The surface that concerns us lies on a TOBE domain protein from Chlorobiaceae. Its strands present a nonpolar patch of proline, alanine and isoleucine near a pair of acidic side chains, and loops and the end of a helix complete the site. The binder covering it is an antibody Fv. All the structures and binding outcomes we will consider are computed predictions, with no measured affinities behind them.

The target: MNRLSAVISSIDQYESLFMLELDASGITLEMLLFDLQPFFRTGSSVQVLFKETEVALAKGLAEETSFSNIFPAIITAIKKGRILAEISLQSKAGSMGSIITMKAAMRLGLQIHDEVTVLVKASQLSLEALP

The starting design: VH: QVQLVQSGAEVKKPGSSVKVSCKASGYTWDILSFEWVRQAPGQGLEWMGIIRIITRSTDYNQRFKGRVTITADESTSTAYMELSSLRSEDTAVYYCARGGFGGFREPALWGQGTLVTVSS VL: DIVMTQTPLSLSVTPGQPASISCRSSQSVQVSPRHNRLHWYLQKPGQSPQLLIYEASNRFSGVPDRFSGSGSGTDFTLKISRVEAEDVGVYYCMQSLEYPKTFGQGTKLEIK

Predicted starting complex, target first:
């Protein structure tokens, strides 16, 4: 489970649907929720949660996608398995992991220190209150 | 748009040190690393090293035998290259460049270059 | 260190004619079937280097389509289908598979 510290910068609501923007150390994140606890407000400090298996990676500009969360990161480690590759990443928003297939990792030619584009859908992010 | 602006030309004596700055102006959250490349008069390009801004980790061309130190100030998006124990053969134009354009690590944006002249 | 060897070191071309520059690495710079850590730069007179081709064959943004790159492993070629006056300068190949990154010696392109 990835965790990024962020501050809620805006909340747009329609019925039970909430669209949030968050600031994570200068990276703007977009999050889509179908329920938002009332104590989460603009200005709240939160943790943004997302699964490593939901982190997509691209090389080059990823301008024409449906992903709402697009930001650069550096590969700091690669753990290669037979079917899966575990990719450790460092971004301006913090450290995170991505789990992709070995076939995808080979197709992208990933190496430690490569700069990649991280792609995460707005619906794949969730909130946790800071302790 | 991002620009890399380097400090001005310097004249140095053998045995001294020089510190060249490289400031990124414009949108800075997408700058993850700075690289340094030099070019002696009439010669080719020589890679000196890299710093990753967030982690401060570095890799150097061992040809410089520890004479090069690359640092960065993330708050100002500025990288620095210091070359010590200068020799006449260190006379060159020193370029900074950034990697990470569009998610790849190869230098694509270059500073204007800084001439360092080492003479007695 | 990986040594990059360019041929020719100097090239004089009549405008409108093709040009070809070879780059050979002392060891393979191929990471995977589609990824070679080999790139081409142009340094025009009095300017900083500019990226032309990355990963052997991909044109960088804004680079005219008369520039093309090919090759894999240890042997790479930059081609200019029709040389123009603005193409004058020094062309460098560069490998980024291993540190230190290393450049070829350069190929000076001039107009006849």
């Amino acid at each position: 489970m990835n965790r990024l510290s962020a501050v809620i910068s805006s909340i747009d609501q329609y019925e039970s649907l909430f669209m949030l923007e968050l600031d994570a150390s200068g990276i703007t994140l977009e999050m889509l929720l179908f329920d938002l606890q009332p104590f989460f407000r603009t200005g709240s400090s939160v943790q943004v949660l997302f699964k490593e298996t939901e982190v997509a990676l691209a090389k080059g500009l990823a301008e024409e996608t449906s992903f709402s969360n697009i930001f650069p990161a550096i590969i700091t480690a690669i753990k290669k398995g037979r079917i899966l590759a575990e990719i450790s990443l460092q971004s301006k928003a913090g450290s995170m992991g991505s789990i992709i297939t070995m076939k995808a990792a080979m197709r992208l030619g990933l190496q430690i220190h490569d700069e990649v584009t991280v792609l995460v859908k707005a619906s794949q992010l969730s909130l946790e209150a800071l302790p | 748009q991002v620009q890399l602006v380097q400090s001005g030309a310097e004249v140095k004596k053998p045995g001294s040190s020089v510190k060249v700055s490289c400031k990124a102006s414009g949108y800075t959250w997408d700058i993850l690393s700075f690289e340094w490349v030099r070019q002696a008069p009439g010669q080719g390009l020589e890679w000196m090293g890299i710093i990753r801004i967030i982690t401060r980790s570095t890799d150097y061309n061992q040809r410089f035998k520890g004479r090069v130190t690359i640092t960065a100030d993330e708050s100002t998006s500025t990288a620095y290259m210091e070359l010590s124990s200068l020799r006449s053969e260190d006379t060159a134009v020193y370029y900074c460049a950034r990697g990470g354009f569009g998610g790849f690590r190869e230098p694509a944006l270059w500073g204007q270059g800084t001439l360092v002249t080492v003479s007695s | 260190d990986i040594v990059m060897t360019q041929t020719p070191l100097s090239l004089s071309v009549t405008p409108g004619q093709p040009a070809s520059i070879s780059c050979r690495s002392s060891q393979s710079v191929q990471v995977s079937p589609r990824h070679n850590r080999l790139h081409w730069y142009l340094q025009k007179p009095g300017q900083s280097p500019q990226l032309l081709i990355y990963e052997a064959s991909n044109r960088f943004s804004g680079v005219p389509d008369r520039f093309s790159g090919s090759g894999s492993g240890t042997d790479f070629t930059l081609k200019i289908s029709r040389v123009e006056a603005e193409d004058v300068g020094v062309y460098y190949c560069m490998q980024s598979l291993e540190y230190p990154k290393t450049f070829g010696q350069g190929t000076k392109l001039e107009i006849k």

Binder residues are marked HC for heavy chain or LC for light chain, and numbering runs sequentially along each chain. We compare each mutant with the incumbent, the best design so far, which at first is the starting design.

## Mutant 1

We change HC isoleucine 54 to glycine and LC arginine 37 to leucine, and predicted affinity falls. In the incumbent, HC Ile54 rests against target Gln90 and Lys92. LC Arg37 forms a salt bridge with target Asp114 and hydrogen bonds to the target's Gln111 and Gly109 backbone. The mutant has no reliable modelled pose, and either replacement could be responsible.

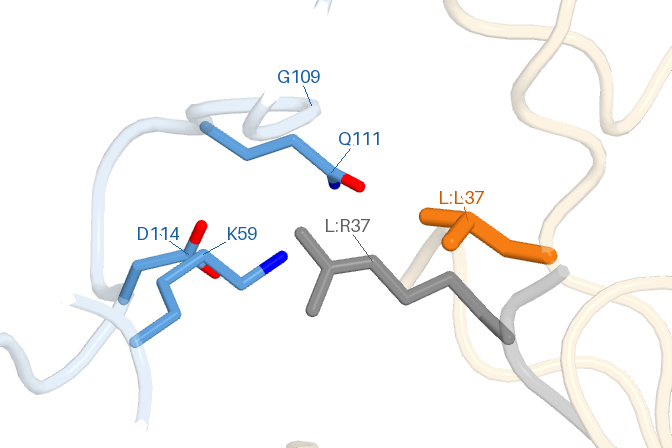
LC arginine 37 to leucine, with the old side chain gray, the new one orange, and target Lys59, Gly109, Gln111 and Asp114 blue. Throughout, dashed lines are the polar contacts of just the one model drawn; a bond that most other predictions lack is treated as absent in the text.

## Mutant 2

HC glycine 103 to arginine is predicted to be damaging. The glycine just grazes the target around Gly60 and Glu115. An arginine might seem to suit that glutamate, but the mutant cannot be placed with confidence, perhaps because there is no room for a long side chain.

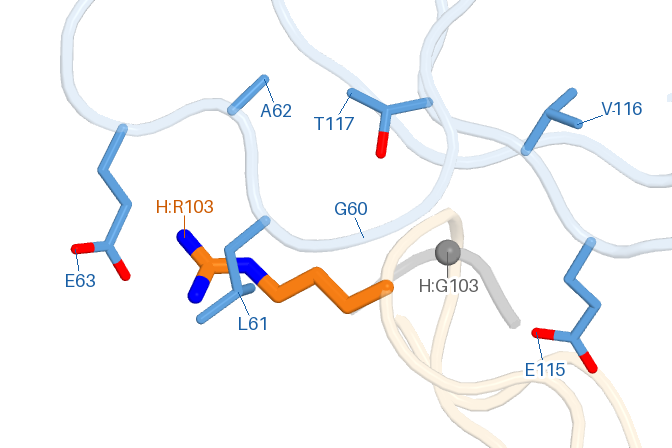
HC glycine 103 to arginine, laid onto the incumbent's pose, near target Gly60, Leu61, Glu63 and Glu115.

## Mutant 3

With HC tyrosine 27 to lysine and HC arginine 105 to lysine, the design is predicted to bind more weakly. HC Tyr27 has no consistent target contact, whereas HC Arg105 forms a salt bridge with target Asp114. That makes the arginine the likelier loss, though we have no trustworthy mutant structure to check.

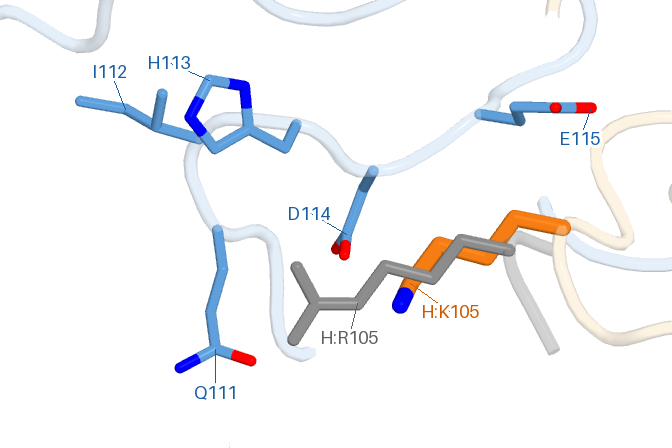
HC arginine 105 to lysine, beside target His113, Asp114 and Glu115.

## Mutant 4

Next come HC isoleucine 54 to phenylalanine and LC valine 31 to threonine, together predicted to be deleterious. No dependable pose emerges. The ring may crowd target Gln90 and Lys92, or a hydroxyl may fit poorly where the valine lies against target Gly109 and Gln111.

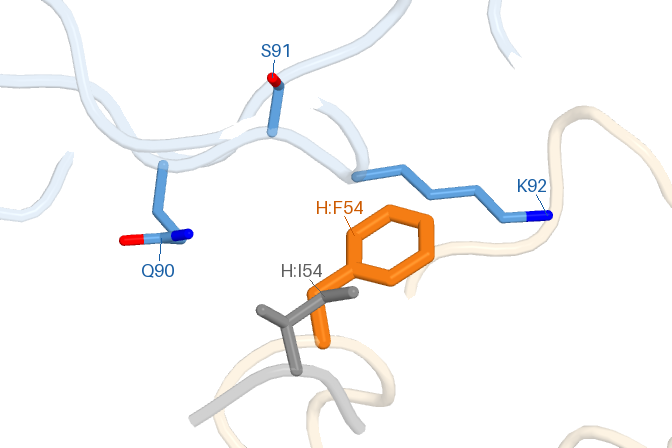
HC isoleucine 54 to phenylalanine, beside target Gln90, Ser91 and Lys92.

## Mutant 5

Taking HC leucine 32 to aspartate and LC valine 31 to leucine lowers predicted affinity. HC Leu32 covers target Pro72, Ala73 and Ile74 and touches target Glu115. Aspartate would put a charge on a nonpolar patch, next to another acid. That is a plausible cause, but the pose is uncertain and the LC replacement may contribute.

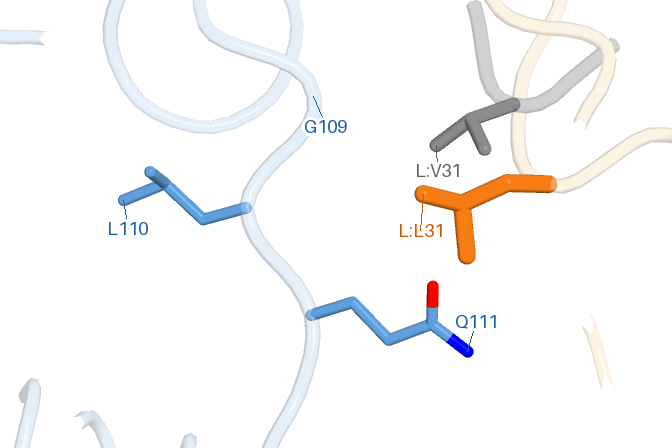
LC valine 31 to leucine, beside target Gly109, Leu110 and Gln111.

## Mutant 6

Now we have HC arginine 105 to lysine alone, and it is predicted to be damaging. Lysine keeps the charge, yet the binder has no well-defined placement. We can infer that target Asp114 prefers arginine's longer reach and flat, hydrogen-bonding guanidinium group.

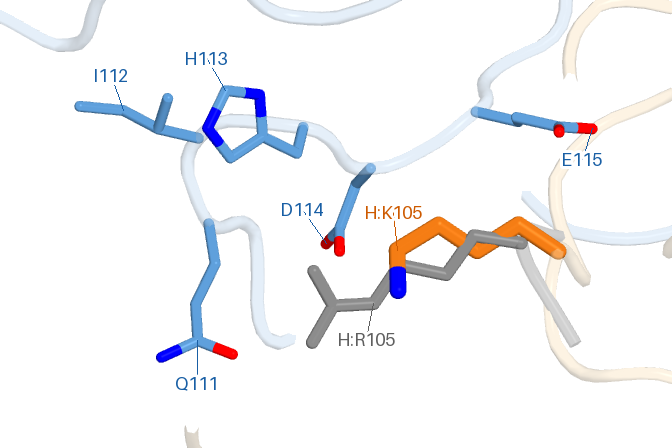
HC arginine 105 to lysine, with target Gln111 through Glu115.

## Mutant 7

LC arginine 37 to leucine also appears alone, and predicted affinity falls. Leucine would relieve the like-charge encounter with target Lys59, but it cannot supply the salt bridge or the hydrogen bonds. No convincing pose remains, which suggests that those polar links outweigh the repulsion.

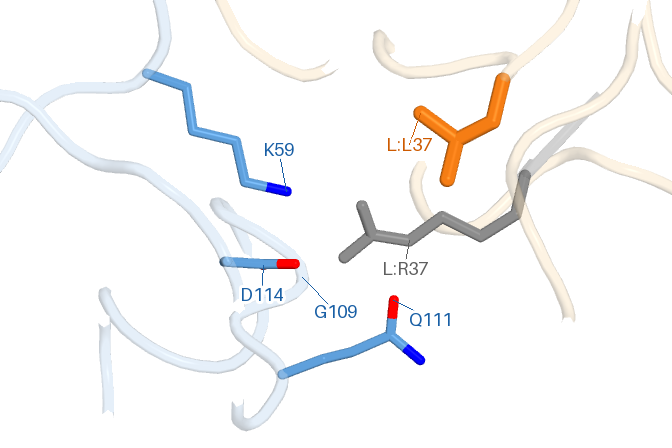
LC arginine 37 to leucine, among target Lys59, Gly109, Gln111 and Asp114.

## Mutant 8

HC isoleucine 54 to glutamate, paired with HC phenylalanine 104 to tyrosine, is predicted to be deleterious. HC Phe104 only brushes target Glu115. The new glutamate could in principle pair with target Lys92, but losing the isoleucine's nonpolar packing may cost more. With the pose unresolved, that stays a guess, and the starting design remains the incumbent.

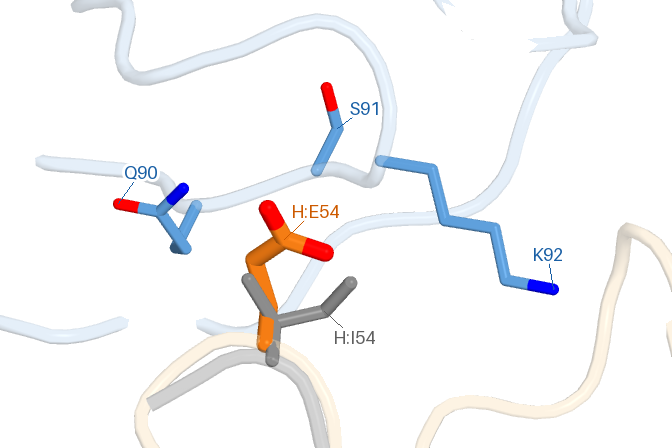
HC isoleucine 54 to glutamate, beside target Gln90, Ser91 and Lys92.

## Mutant 9

HC arginine 52 to threonine and LC histidine 35 to threonine are together predicted to be neutral, and neither is kept. HC Thr52 still touches target Ile74 but no longer reaches target His113. LC Thr35 loses the hydrogen bond to the backbone of target Arg107 and only skims target Leu108 and Gly109. Meanwhile, LC Arg37 is no longer close to target Lys59, which may offset those losses.

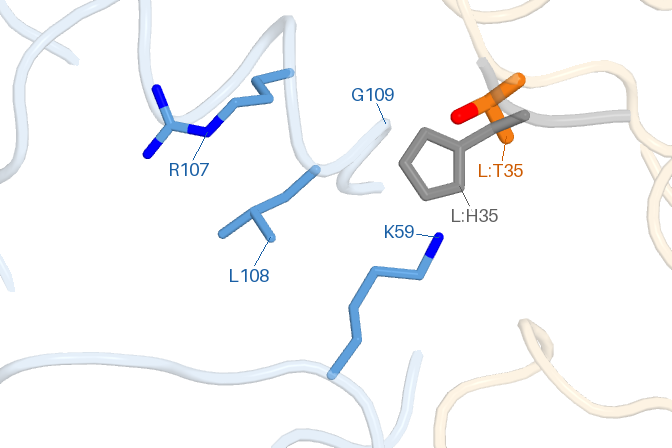
LC histidine 35 to threonine, near target Lys59, Arg107, Leu108 and Gly109.

## Mutant 10

We change HC threonine 55 to leucine, and predicted affinity rises sharply. Threonine meets only target Gln90, while leucine also reaches target Ile74 and Thr76. The larger hydrocarbon side chain probably buries more of this strand surface. Target Lys92 also gains backbone hydrogen bonds from HC Thr28 and HC Ile31, and packing from HC Leu32. This mutant becomes the incumbent.

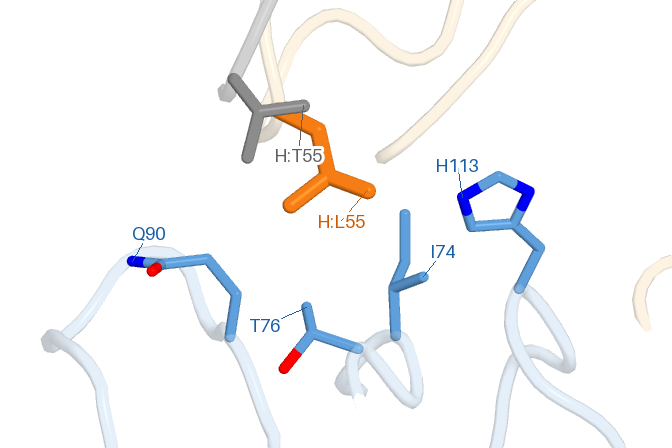
HC threonine 55 to leucine, with target Ile74, Thr76, Gln90 and His113.

## Mutant 11

With HC isoleucine 54 to valine and LC serine 32 to asparagine, the design is predicted to bind more tightly. Valine, still branched and nonpolar, retains target Ile74, Gln90 and Lys92 while giving up target Ser91. Asparagine preserves the hydrogen bond to the backbone of target Met106. Elsewhere, HC Phe101 settles against target Ile70. We cannot divide the credit, and both replacements carry forward.

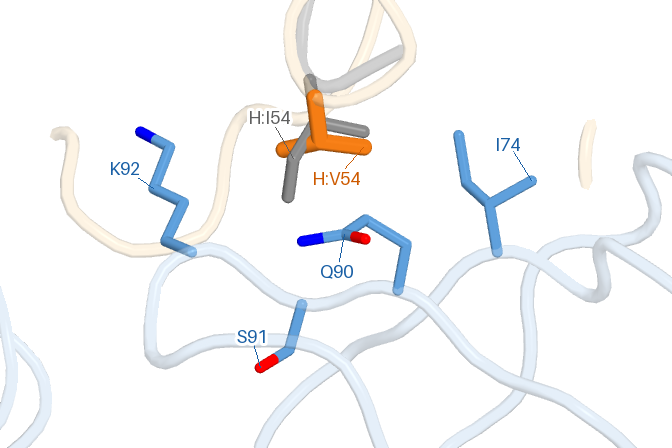
HC isoleucine 54 to valine, with target Ile74, Gln90, Ser91 and Lys92.

## Mutant 12

HC threonine 28 to aspartate is predicted to be tolerated, with no clear gain. Its backbone hydrogen bond to target Lys92 disappears, while LC His35 picks up packing against target Arg107. These may roughly cancel, and the incumbent stands.

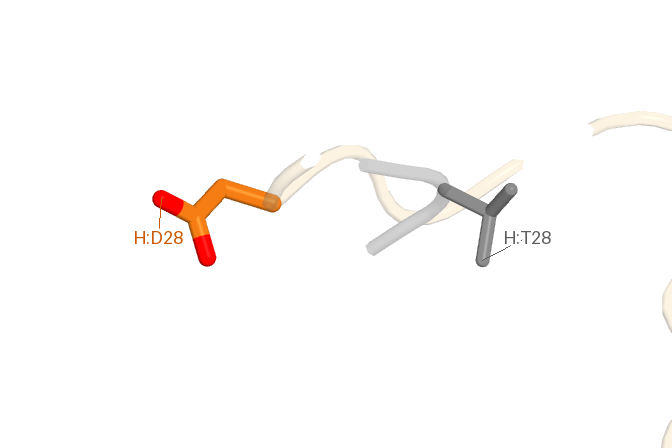
HC threonine 28 to aspartate, with the old binder laid onto the new pose and no target residue close enough to draw.

## Mutant 13

HC arginine 52 to tryptophan, with HC phenylalanine 104 to tyrosine, is predicted to be advantageous. Tryptophan meets target Ile74 and His113 as arginine does, but its broad ring may cover them better. HC Tyr104 trades a glancing touch on target Glu115 for packing against target Lys59, while HC Phe101 leaves target Ile70. The same tyrosine appears in the unfavorable mutant 8, so its own contribution is unclear. Both replacements join the incumbent.

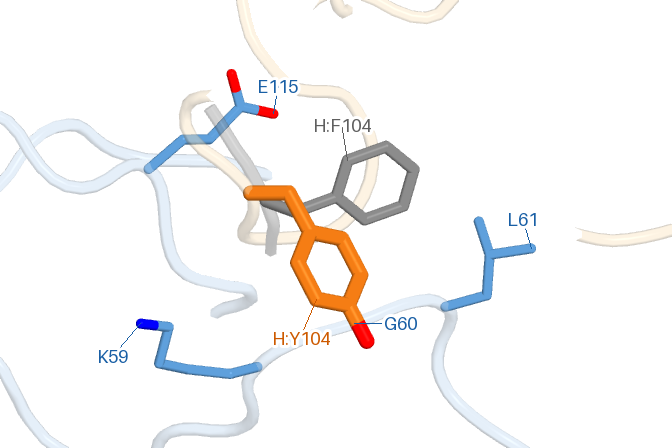
HC phenylalanine 104 to tyrosine, near target Lys59, Gly60, Leu61 and Glu115.

## Mutant 14

LC phenylalanine 60 to alanine is predicted to be beneficial, and we keep it. Neither side chain makes steady contact with the target, so direct contacts do not explain this. The effect may be indirect: LC Asn32 now leans on target Met106, and LC His35 adds packing against target Arg107 and a hydrogen bond to the backbone of target Gly109. HC Ile31, however, loses its bond to target Lys92.

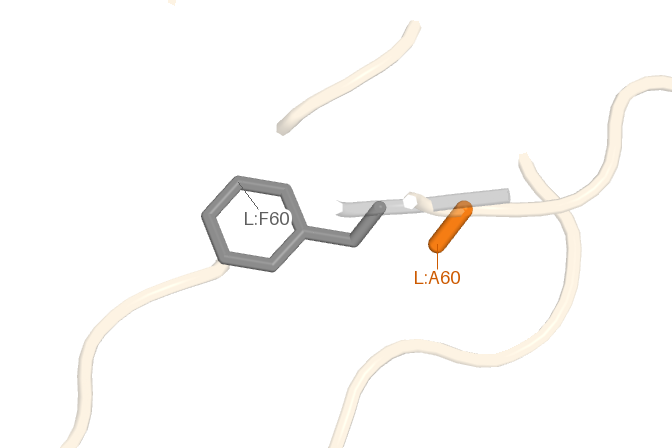
LC phenylalanine 60 to alanine, with no target residue close enough to draw.

## Mutant 15

LC glutamate 55 to glutamine leaves predicted affinity about the same. Neither residue consistently engages the target, so this charge appears to matter little. We stay with the incumbent.

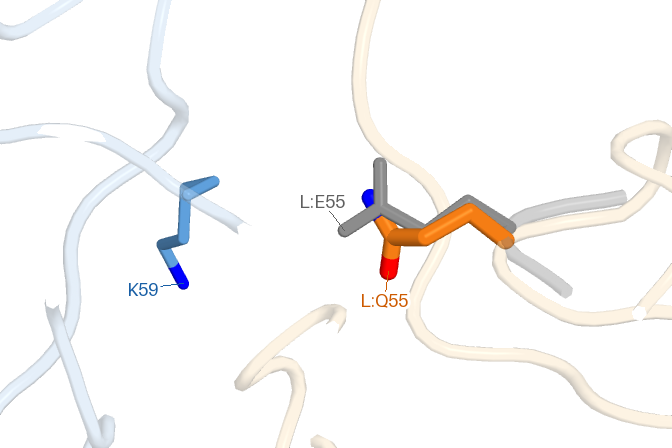
LC glutamate 55 to glutamine, near target Lys59.

## Mutant 16

Given HC glycine 100 to proline and LC tyrosine 99 to leucine, the design is predicted to bind more weakly. The tyrosine's faint contact with target His113 goes, as does the packing of LC Asn32 against target Met106. HC position 100 has no steady target contact either way, although proline could restrict the shape of its loop. Neither replacement is kept.

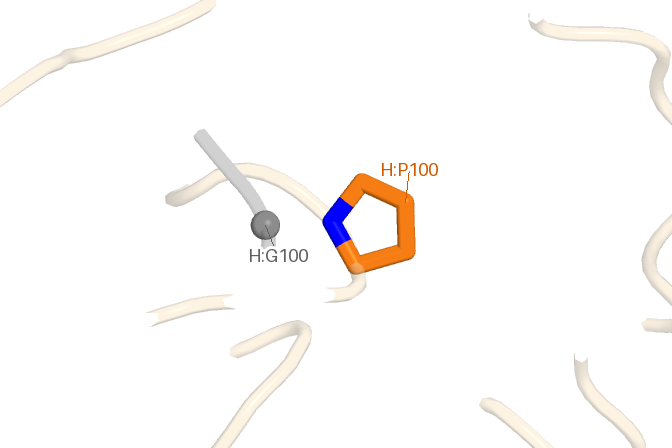
HC glycine 100 to proline, with no target residue close enough to draw.

## Mutant 17

We take LC arginine 34 to glycine and LC leucine 97 to valine, and predicted affinity falls. Glycine loses a marginal contact with target Arg107, while valine, like leucine, just grazes target Gln111. The cost may lie elsewhere: HC Arg98 loses its salt bridge with target Glu115, and LC His35 its hydrogen bond to target Gly109, although HC Ile31 regains its bond to target Lys92. The incumbent stays.

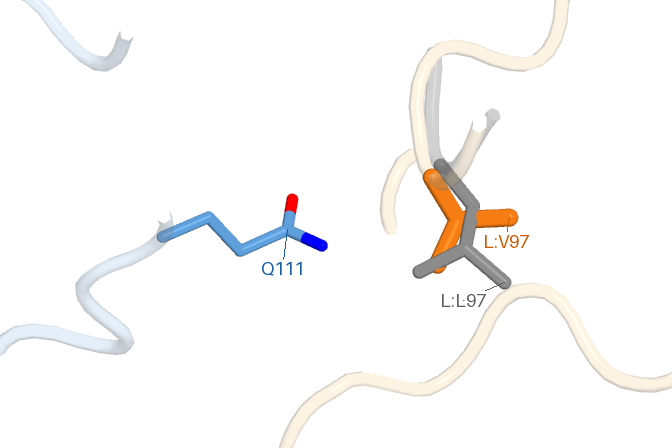
LC leucine 97 to valine, beside target Gln111.

## What the predictions favor

The best design overall is mutant 14, predicted to bind far more tightly than the start. It has acquired HC Trp52, Val54, Leu55 and Tyr104, and LC Asn32 and Ala60.

Its sequence: VH: QVQLVQSGAEVKKPGSSVKVSCKASGYTWDILSFEWVRQAPGQGLEWMGIIWIVLRSTDYNQRFKGRVTITADESTSTAYMELSSLRSEDTAVYYCARGGFGGYREPALWGQGTLVTVSS VL: DIVMTQTPLSLSVTPGQPASISCRSSQSVQVNPRHNRLHWYLQKPGQSPQLLIYEASNRASGVPDRFSGSGSGTDFTLKISRVEAEDVGVYYCMQSLEYPKTFGQGTKLEIK

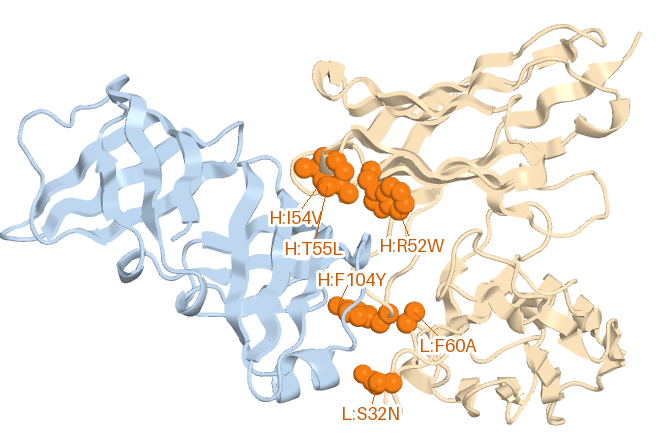
The whole final complex, with the target pale blue, the binder pale orange and the side chains that differ from the start as orange spheres.

The predictions favor nonpolar cover over the target's strands around Pro72 and Ile74, supplied by HC Trp29, Leu32, Trp52, Val54 and Leu55. The clearest single gain comes from leucine at HC 55. At HC 54, the favored designs carry a branched hydrocarbon, though that position never changes alone.

At the target's acidic pair, they favor arginine: LC Arg37 pairs with target Asp114, and HC Arg98 with target Glu115. Arginine also outperforms lysine at HC 105 in the starting design, although its salt bridge is not among the final contacts. Along the target's backbone from Met106 to Gly109, LC Asn32 and LC His35 supply hydrogen bonds, with LC Val31 packing alongside.

The predictions argue against leucine at LC 37, lysine at HC 105 and arginine in place of HC Gly103. More tentatively, because the evidence comes from paired replacements, they also discourage acids at HC 32 or 54, glycine or phenylalanine at HC 54, and proline at HC 100.